Shaping a nanobody against 5-formyltetrahydrofolate cyclo-ligase

The site on Acetobacter 5-formyltetrahydrofolate cyclo-ligase posed a problem of mixed chemistry. Leucine, methionine and valine side chains lay among lysines, arginines and exposed loop backbone, so a binder had to cover nonpolar surface without stranding the polar groups beside it. All structures and outcomes here were computed rather than measured, with each change judged by how a predictive model rated the interface.

The target sequence was: MTHSRELPETTGRKRDARLLMKQRMELADASASEMICDRIHTLLRADSPVRIACVWPMPGEVDLRPLYGRLHKGGWQILLPETPPKGSPLLFRQWGPDSLMREGRFGTVYPDGPIDVPDLILVPMLAFDRRGYRLGYGGGYYDRTLASLPDARAIGYACSVQEVNDIPVGPFDVPLPVIVTEKENITPADGSVL

The starting nanobody was: QVQLQESGGGLVQAGGSLRLSCAASGTTSGILITGWYRQAPGKERELVASILSTGGAAYADSVKGRFTISRDNAKNTVYLQMNSLKPEDTAVYYCAVLYLDDDDDGELYAYWGQGTQVTVSS

A model of the two together, with the target as the first chain:
Amino acid sequence: MTHSRELPETTGRKRDARLLMKQRMELADASASEMICDRIHTLLRADSPVRIACVWPMPGEVDLRPLYGRLHKGGWQILLPETPPKGSPLLFRQWGPDSLMREGRFGTVYPDGPIDVPDLILVPMLAFDRRGYRLGYGGGYYDRTLASLPDARAIGYACSVQEVNDIPVGPFDVPLPVIVTEKENITPADGSVL
Amino acid sequence: QVQLQESGGGLVQAGGSLRLSCAASGTTSGILITGWYRQAPGKERELVASILSTGGAAYADSVKGRFTISRDNAKNTVYLQMNSLKPEDTAVYYCAVLYLDDDDDGELYAYWGQGTQVTVSS
């Protein structure tokens, strides 16, 4: 981590990065989020309800919020992340339809519920490949979170337009066991279990 | 820290072709997306085409079938081949990259080139 990221030109570059991501995501099918919700719901149909870490979307991101209402009615405990200072894994807080939402770091929002630990984690991404490797939105939070919760089951999700041929892989990167898109559920051949 | 050098702009008659180049230097391994943007006088800057570091290309509807984005990884260069140019393609064209800074724990930054003028005469 560096101390220089608070310079005015650095702030402008971060704002522009969000714009570039939004513009590319606008090429996705307008119904992609609904189709991803349906596929994840189907994938979880045989499971007993547990604590599931979900994501509150930024504008232009895949929006799974319709799924969260259905899971909540089905007895699932929805958790949403609170983004701590860099270097830490995400904190997760209980969410329900009546939760008050607070503003957090980087324009995120989080509920005011108690902190809890997920059994299952929905993992967002900027890009992925068919091997199950992903590129996050920044900060390394999901990498640290997955490392800190090795027993938690992970399900990645993305629009199909976010698929690339090869993600750069470091020595400690672990592929996701499944990535759900609006077109298919991708289960990489190496069968990695988180 | 990434520096971008655009080239290949100029004056061309309608129906003609130009090839823009965006050469990246510095720490280029963090580049995730390279895009070409354009801004005509009095208009907002718009995405024309983008390419992921590993090959996936996307295009604005206004240029599909006429423009092709490509990359040469050995040269750290992204190209925009512009065919069948129209006067409405007249704009300053900018190269931009979405950059992942591993030193900043995966923070994302945009870097822009200075722009190159494309003028299409009727």

Residues were numbered sequentially along each chain, not by an antibody scheme. Each design was compared with the best so far, called the parent.

The first design combined L32→N in the nanobody's CDR1 with L98→Y in CDR3. L32 had rested on target L135, and L98 on target A17 and M21. The pair was expected to hurt, and no reliable pose emerged. Both leucines had faced nonpolar surface, which may have suited a polar amide or a bulky ring poorly.

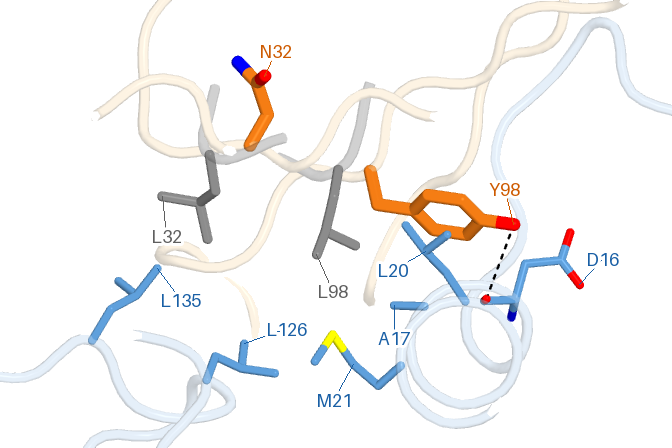
L32→N + L98→Y near target A17, M21 and L135, with old side chains gray, new ones orange and target residues blue. Only one of the repeated predictions is pictured each time, with dashes for its possible hydrogen bonds; the text goes by what most predictions agree on, which may be fewer bonds.

In E107→Y + A110→Q, binder E107 had formed salt bridges with target K14 and K86, while A110 had met target D16 and A17 and shared a backbone hydrogen bond with R13. The calculation was about neutral, and the parent stayed. The pose shifted: Y107 found no lasting partner, but Q110 hydrogen-bonded to the target backbone at L19 and L20, perhaps offsetting the lost salt bridges.

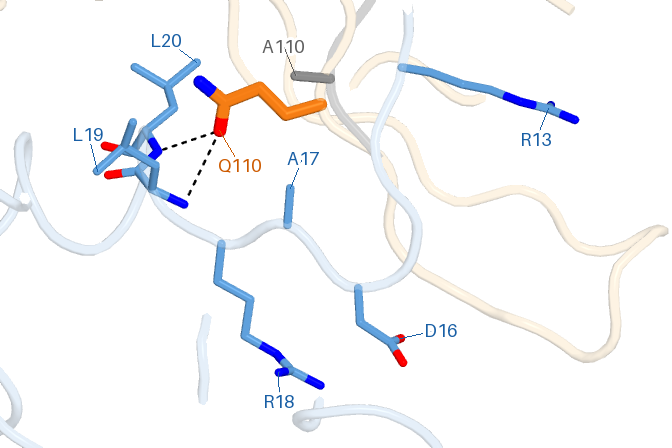
A110→Q beside target R13, D16, A17, L19 and L20.

Y109→F + Y111→A altered two CDR3 tyrosines, the first lying against target T10, R13 and K14, the second against R13. This design was expected to be a weaker binder and could not be placed with confidence. Either the missing hydroxyl or the lost ring over the arginine could have been responsible.

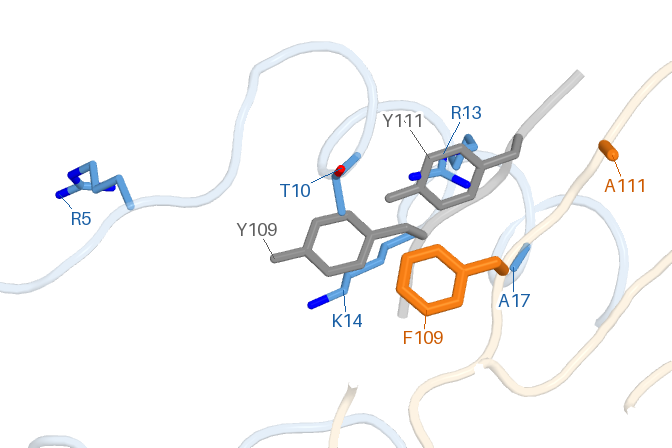
Y109→F + Y111→A near target T10, R13 and K14.

L98→M + D105→L changed the leucine on target A17 and M21 and an aspartate that only grazed target M1, K86 and G139. Little difference was predicted, and neither replacement was kept. M98 lay against target M21 and L126, while L105 stayed peripheral. Methionine, flexible and nonpolar, apparently filled leucine's role.

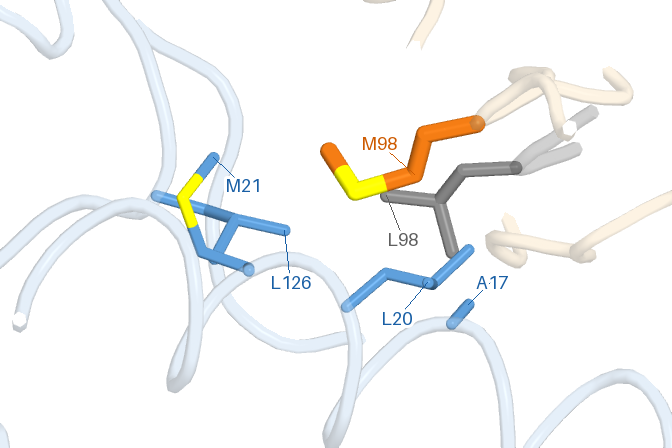
L98→M among target A17, L20, M21 and L126.

L98→H + Y111→D replaced the same leucine along with the tyrosine on target R13. The calculation strongly disfavored it and yielded no dependable pose. Histidine probably matched the nonpolar patch badly, and aspartate, despite its complementary charge, could not cover the arginine as a ring did.

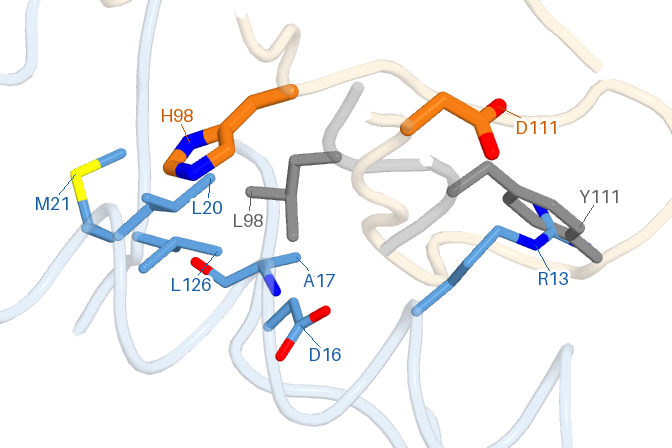
L98→H + Y111→D near target R13, A17 and M21.

L98→R + D104→Y again changed the residue over target A17 and M21, now with an aspartate at the fringe of target K14 and K86. A much weaker binder was expected, and its placement was uncertain. Burying a charge against nonpolar helix residues seemed the likelier cause, although it was not tested alone.

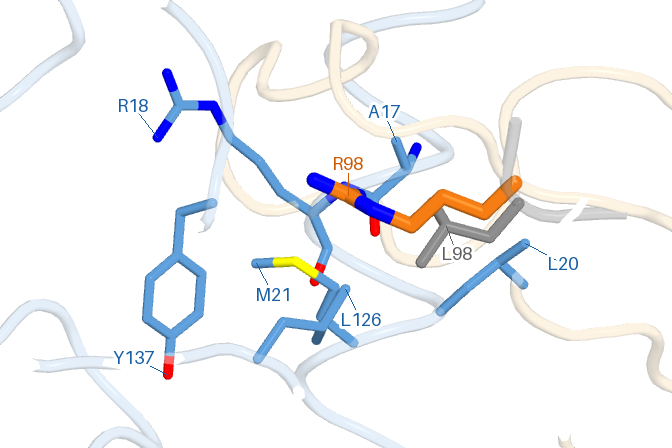
L98→R laid onto the parent's pose, near target A17, L20, M21 and L126.

In L108→I + A110→E, the leucine had leaned on target Y137, and the alanine had sat against target R13, D16 and A17. The replacements were expected to hurt. With no trustworthy pose, the reason remained open: glutamate may have been repelled by target D16, as the neutral glutamine would not have been, or the branching of isoleucine may have strained the loop.

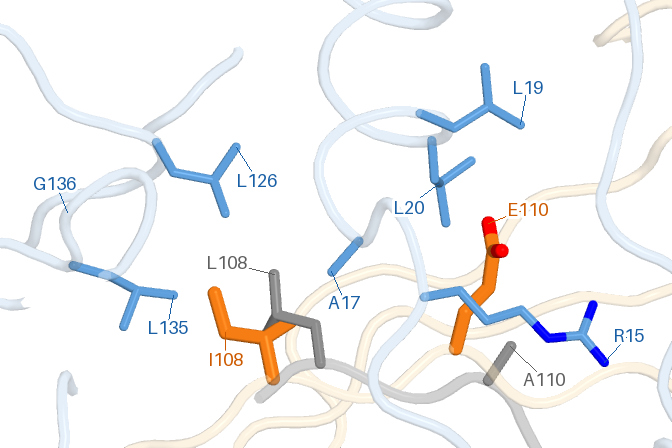
L108→I + A110→E near target A17, L19, L20 and L135.

G106→D + Y109→D changed a glycine whose backbone bonded to target G139 and the tyrosine spanning target T10, R13 and K14. The calculation showed no clear preference, so the parent was retained. D106 held no persistent contact, while D109 touched target R13 and formed a salt bridge with K14, which plausibly compensated for the losses.

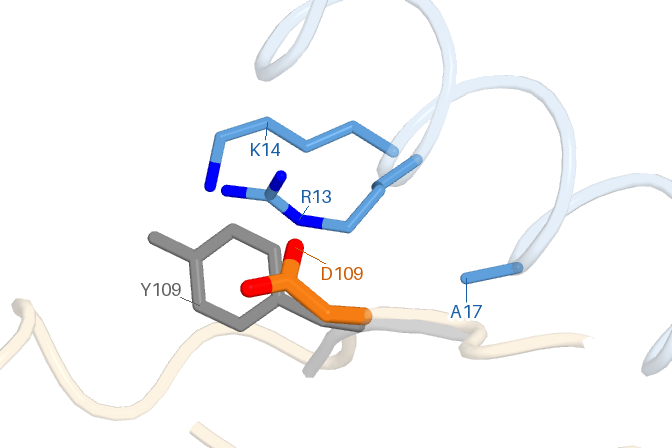
Y109→D beside target R13, K14 and A17, with the old binder laid onto the new pose.

L100→D + D105→G replaced a CDR3 leucine on target L135 and the aspartate skimming target M1, K86 and G139. The calculation favored this design, which became the parent. D100 only brushed target L135 and G105 only brushed G139, while binder A110 gained a backbone hydrogen bond to target R13. These contacts explained little, though glycine may have let the loop settle more easily.

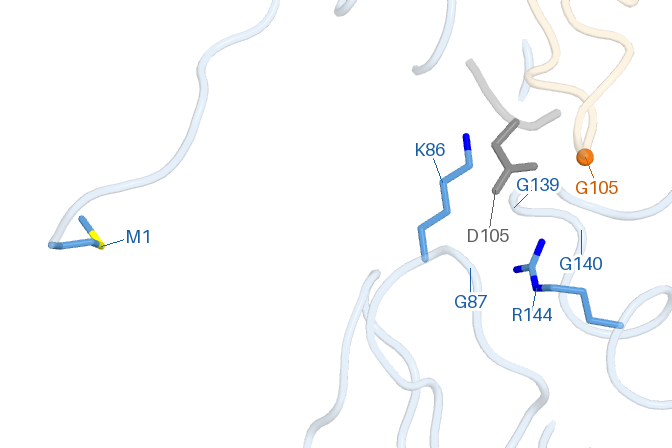
D105→G near target M1, K86 and G139.

T54→V + A58→L lay in CDR2. In the new parent, T54 had contacted target E163, V164 and N165, with hydrogen bonds to E163 and N165, and A58 had touched target L27. The pair was expected to help greatly and was carried forward. V54 nestled against target L135, V164 and P168, and L58 reached R24, L27 and V161. Binder Y37, G56 and D102 gained polar contacts with target Q23, R24 and K86, respectively, though A110 lost its recent bond. Fuller coverage of nonpolar surface was the likely benefit, with neither replacement isolated.

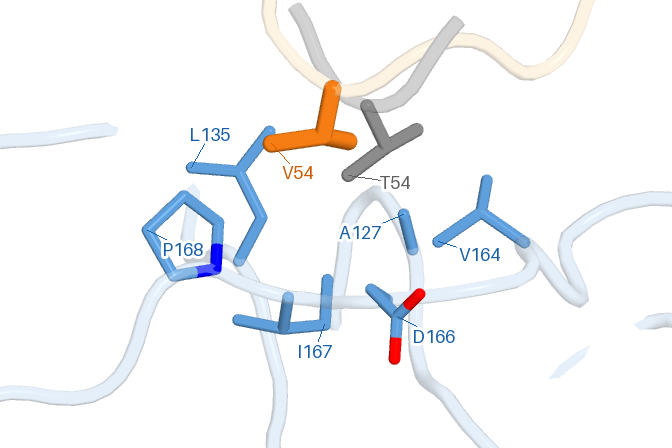
T54→V among target L135, V164 and P168, with the old binder laid onto the new pose.

V54→D + E107→I changed that valine, seated on target L135, V164 and P168, and the glutamate now lying against target K14 and F106. The result was disfavored by the calculation. D54 retained only a glancing contact with target N165, I107 still met K14, and hydrogen bonds to target Q23 and R24 were lost. A carboxylate probably could not occupy the valine's nonpolar niche.

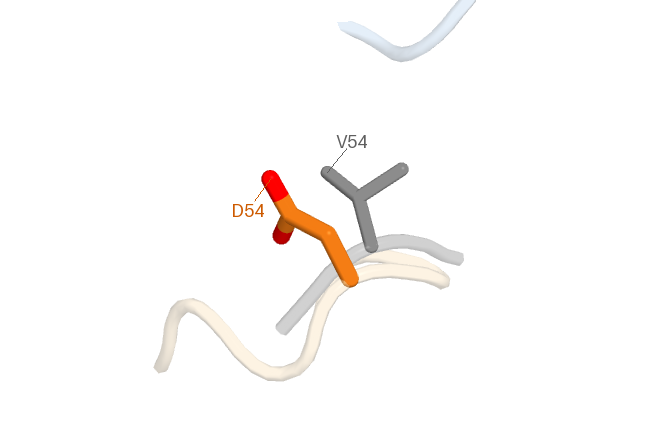
V54→D, with the old binder laid onto the new pose and no target residue close enough to draw.

G105→S + Y109→S placed serines where a glycine had hovered near target K86, F106 and Y141 and a tyrosine had covered T10, R13 and K14. Weaker binding was expected. Although S105 hydrogen-bonded to target K14 and touched F106, S109 kept only R13. Serine offered neither tyrosine's surface nor aspartate's charge, which may have explained the decline.

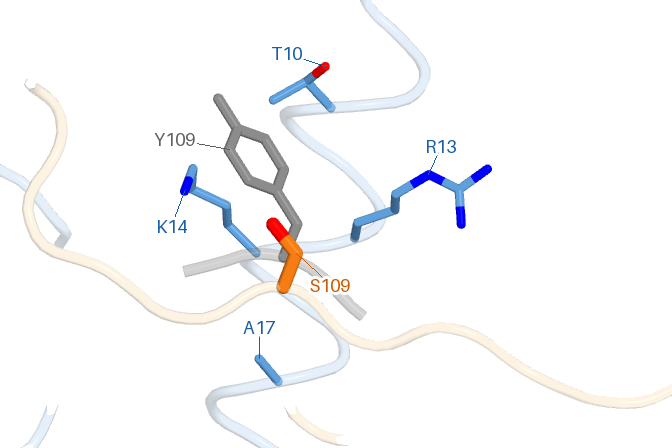
Y109→S beside target T10, R13 and K14.

S50→Y + G56→L enlarged two CDR2 residues that had both hydrogen-bonded to target R24. This was expected to hurt badly. Y50 rested on target R24 and L27, and L56 on V161, Q162 and V164, but those hydrogen bonds disappeared, as did the packing of binder L52 and L58 on the arginine. The added bulk seemed to have disrupted a close polar fit.

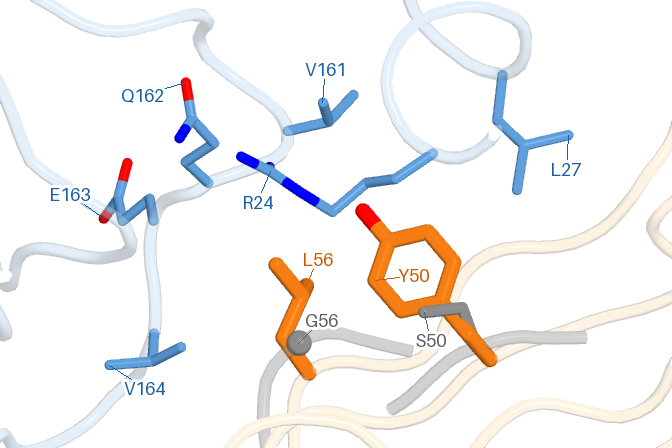
S50→Y + G56→L near target R24, L27, V161 and V164.

A96→T + D104→Y involved two marginal CDR3 positions, in faint contact with target L20 and F106, respectively. Predicted binding was essentially unchanged, and the parent stood. T96 remained marginal, and Y104 reached target H3. Binder I33 and L47 took up contacts with target L20 as A110 and W112 lost theirs, apparently an even exchange.

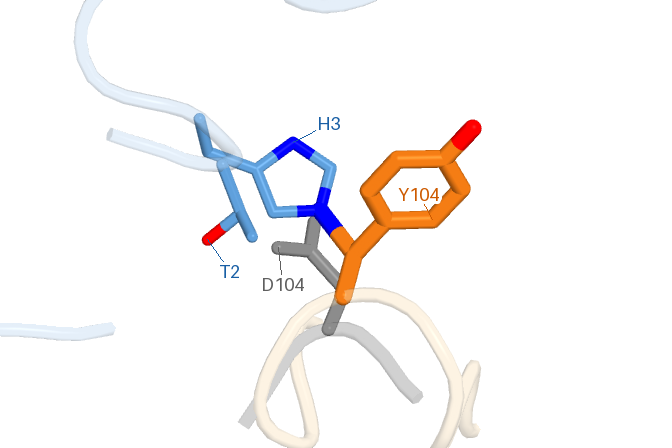
D104→Y beside target T2 and H3.

In D102→E + L108→Q, the aspartate had held target K86 through a salt bridge and a backbone hydrogen bond, while the leucine by now lay only loosely near target Y137 and the R13–M21 stretch of helix. This design was expected to be a stronger binder and became the parent. E102 kept just the backbone bond, Q108 hydrogen-bonded to the backbone of target Y137, and binder E107 regained its salt bridge with target K14. An amide may have used that space better than a poorly packed leucine, though the two replacements were not separated.

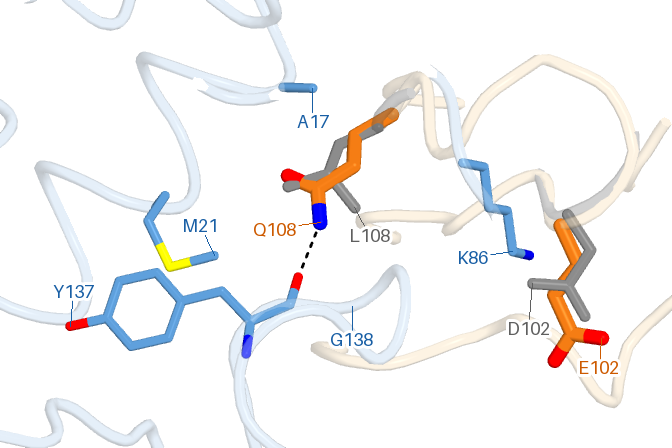
D102→E + L108→Q near target K86, Y137 and G138.

G56→E + E107→Q changed the glycine whose backbone bound target R24 and the glutamate that paired with target K14 and touched F106. The calculation disfavored it heavily. E56 scarcely reached the arginine, and Q107 touched the lysine without a salt bridge. Because position 107 had tolerated losing its charge in an earlier parent, the loss of glycine was the stronger suspect.

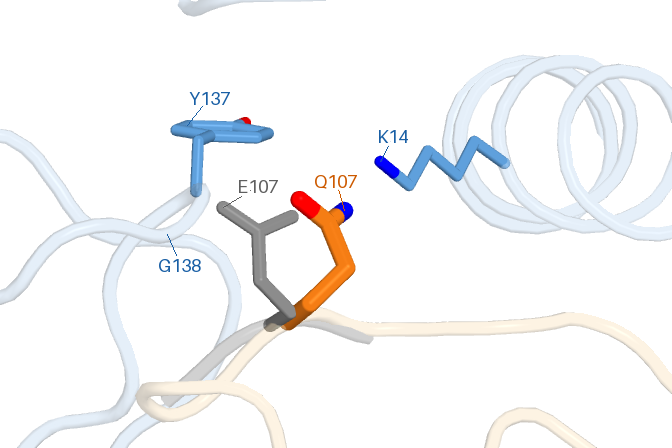
E107→Q near target K14, Y137 and G138, with the old binder laid onto the new pose.

The best design therefore carried T54→V + A58→L + L100→D + D102→E + D105→G + L108→Q. It was expected to be a much stronger binder than the starting nanobody, and its interface was predicted with confidence.

Its sequence was: QVQLQESGGGLVQAGGSLRLSCAASGTTSGILITGWYRQAPGKERELVASILSVGGALYADSVKGRFTISRDNAKNTVYLQMNSLKPEDTAVYYCAVLYDDEDDGGEQYAYWGQGTQVTVSS

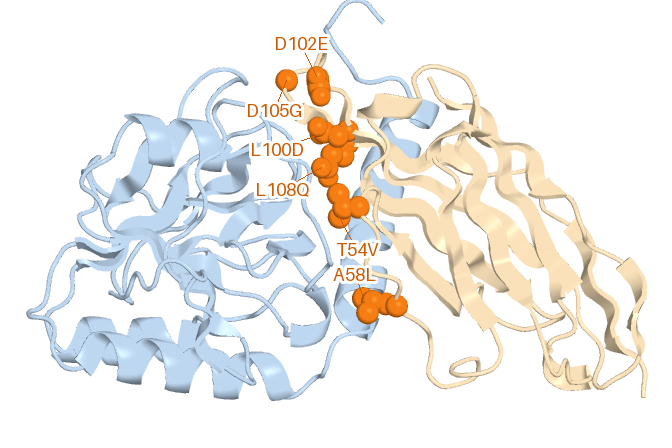
The final complex, with the target pale blue, the binder pale orange and side chains that differ from the start as orange spheres.

Taken together, the predictions favored nonpolar side chains on the target's nonpolar patches: binder V54 on target L135, V164 and P168, binder L58 on target L27 and V161, and leucine or methionine at binder position 98 over target M21. Target R24 was best met by the small S50 and G56, whose hydrogen bonds were flanked by binder I33 and L52. Framework Y37 and W112 covered target L20 while bonding to target Q23 and D16, respectively.

Along CDR3, the predictions favored more polar partners: E107 for target K14, Q108 for the backbone of target Y137, and the E102 backbone for target K86. Binder Y109, A110 and Y111 lined target R13, with aspartate a possible alternative at 109. The changes to avoid were charge at binder position 54, rings or charge at 98, bulk at 50 or 56, glutamate at 110, serine at 109 and loss of the ring at 111. Every replacement was made as part of a pair, so each of these preferences remained an inference.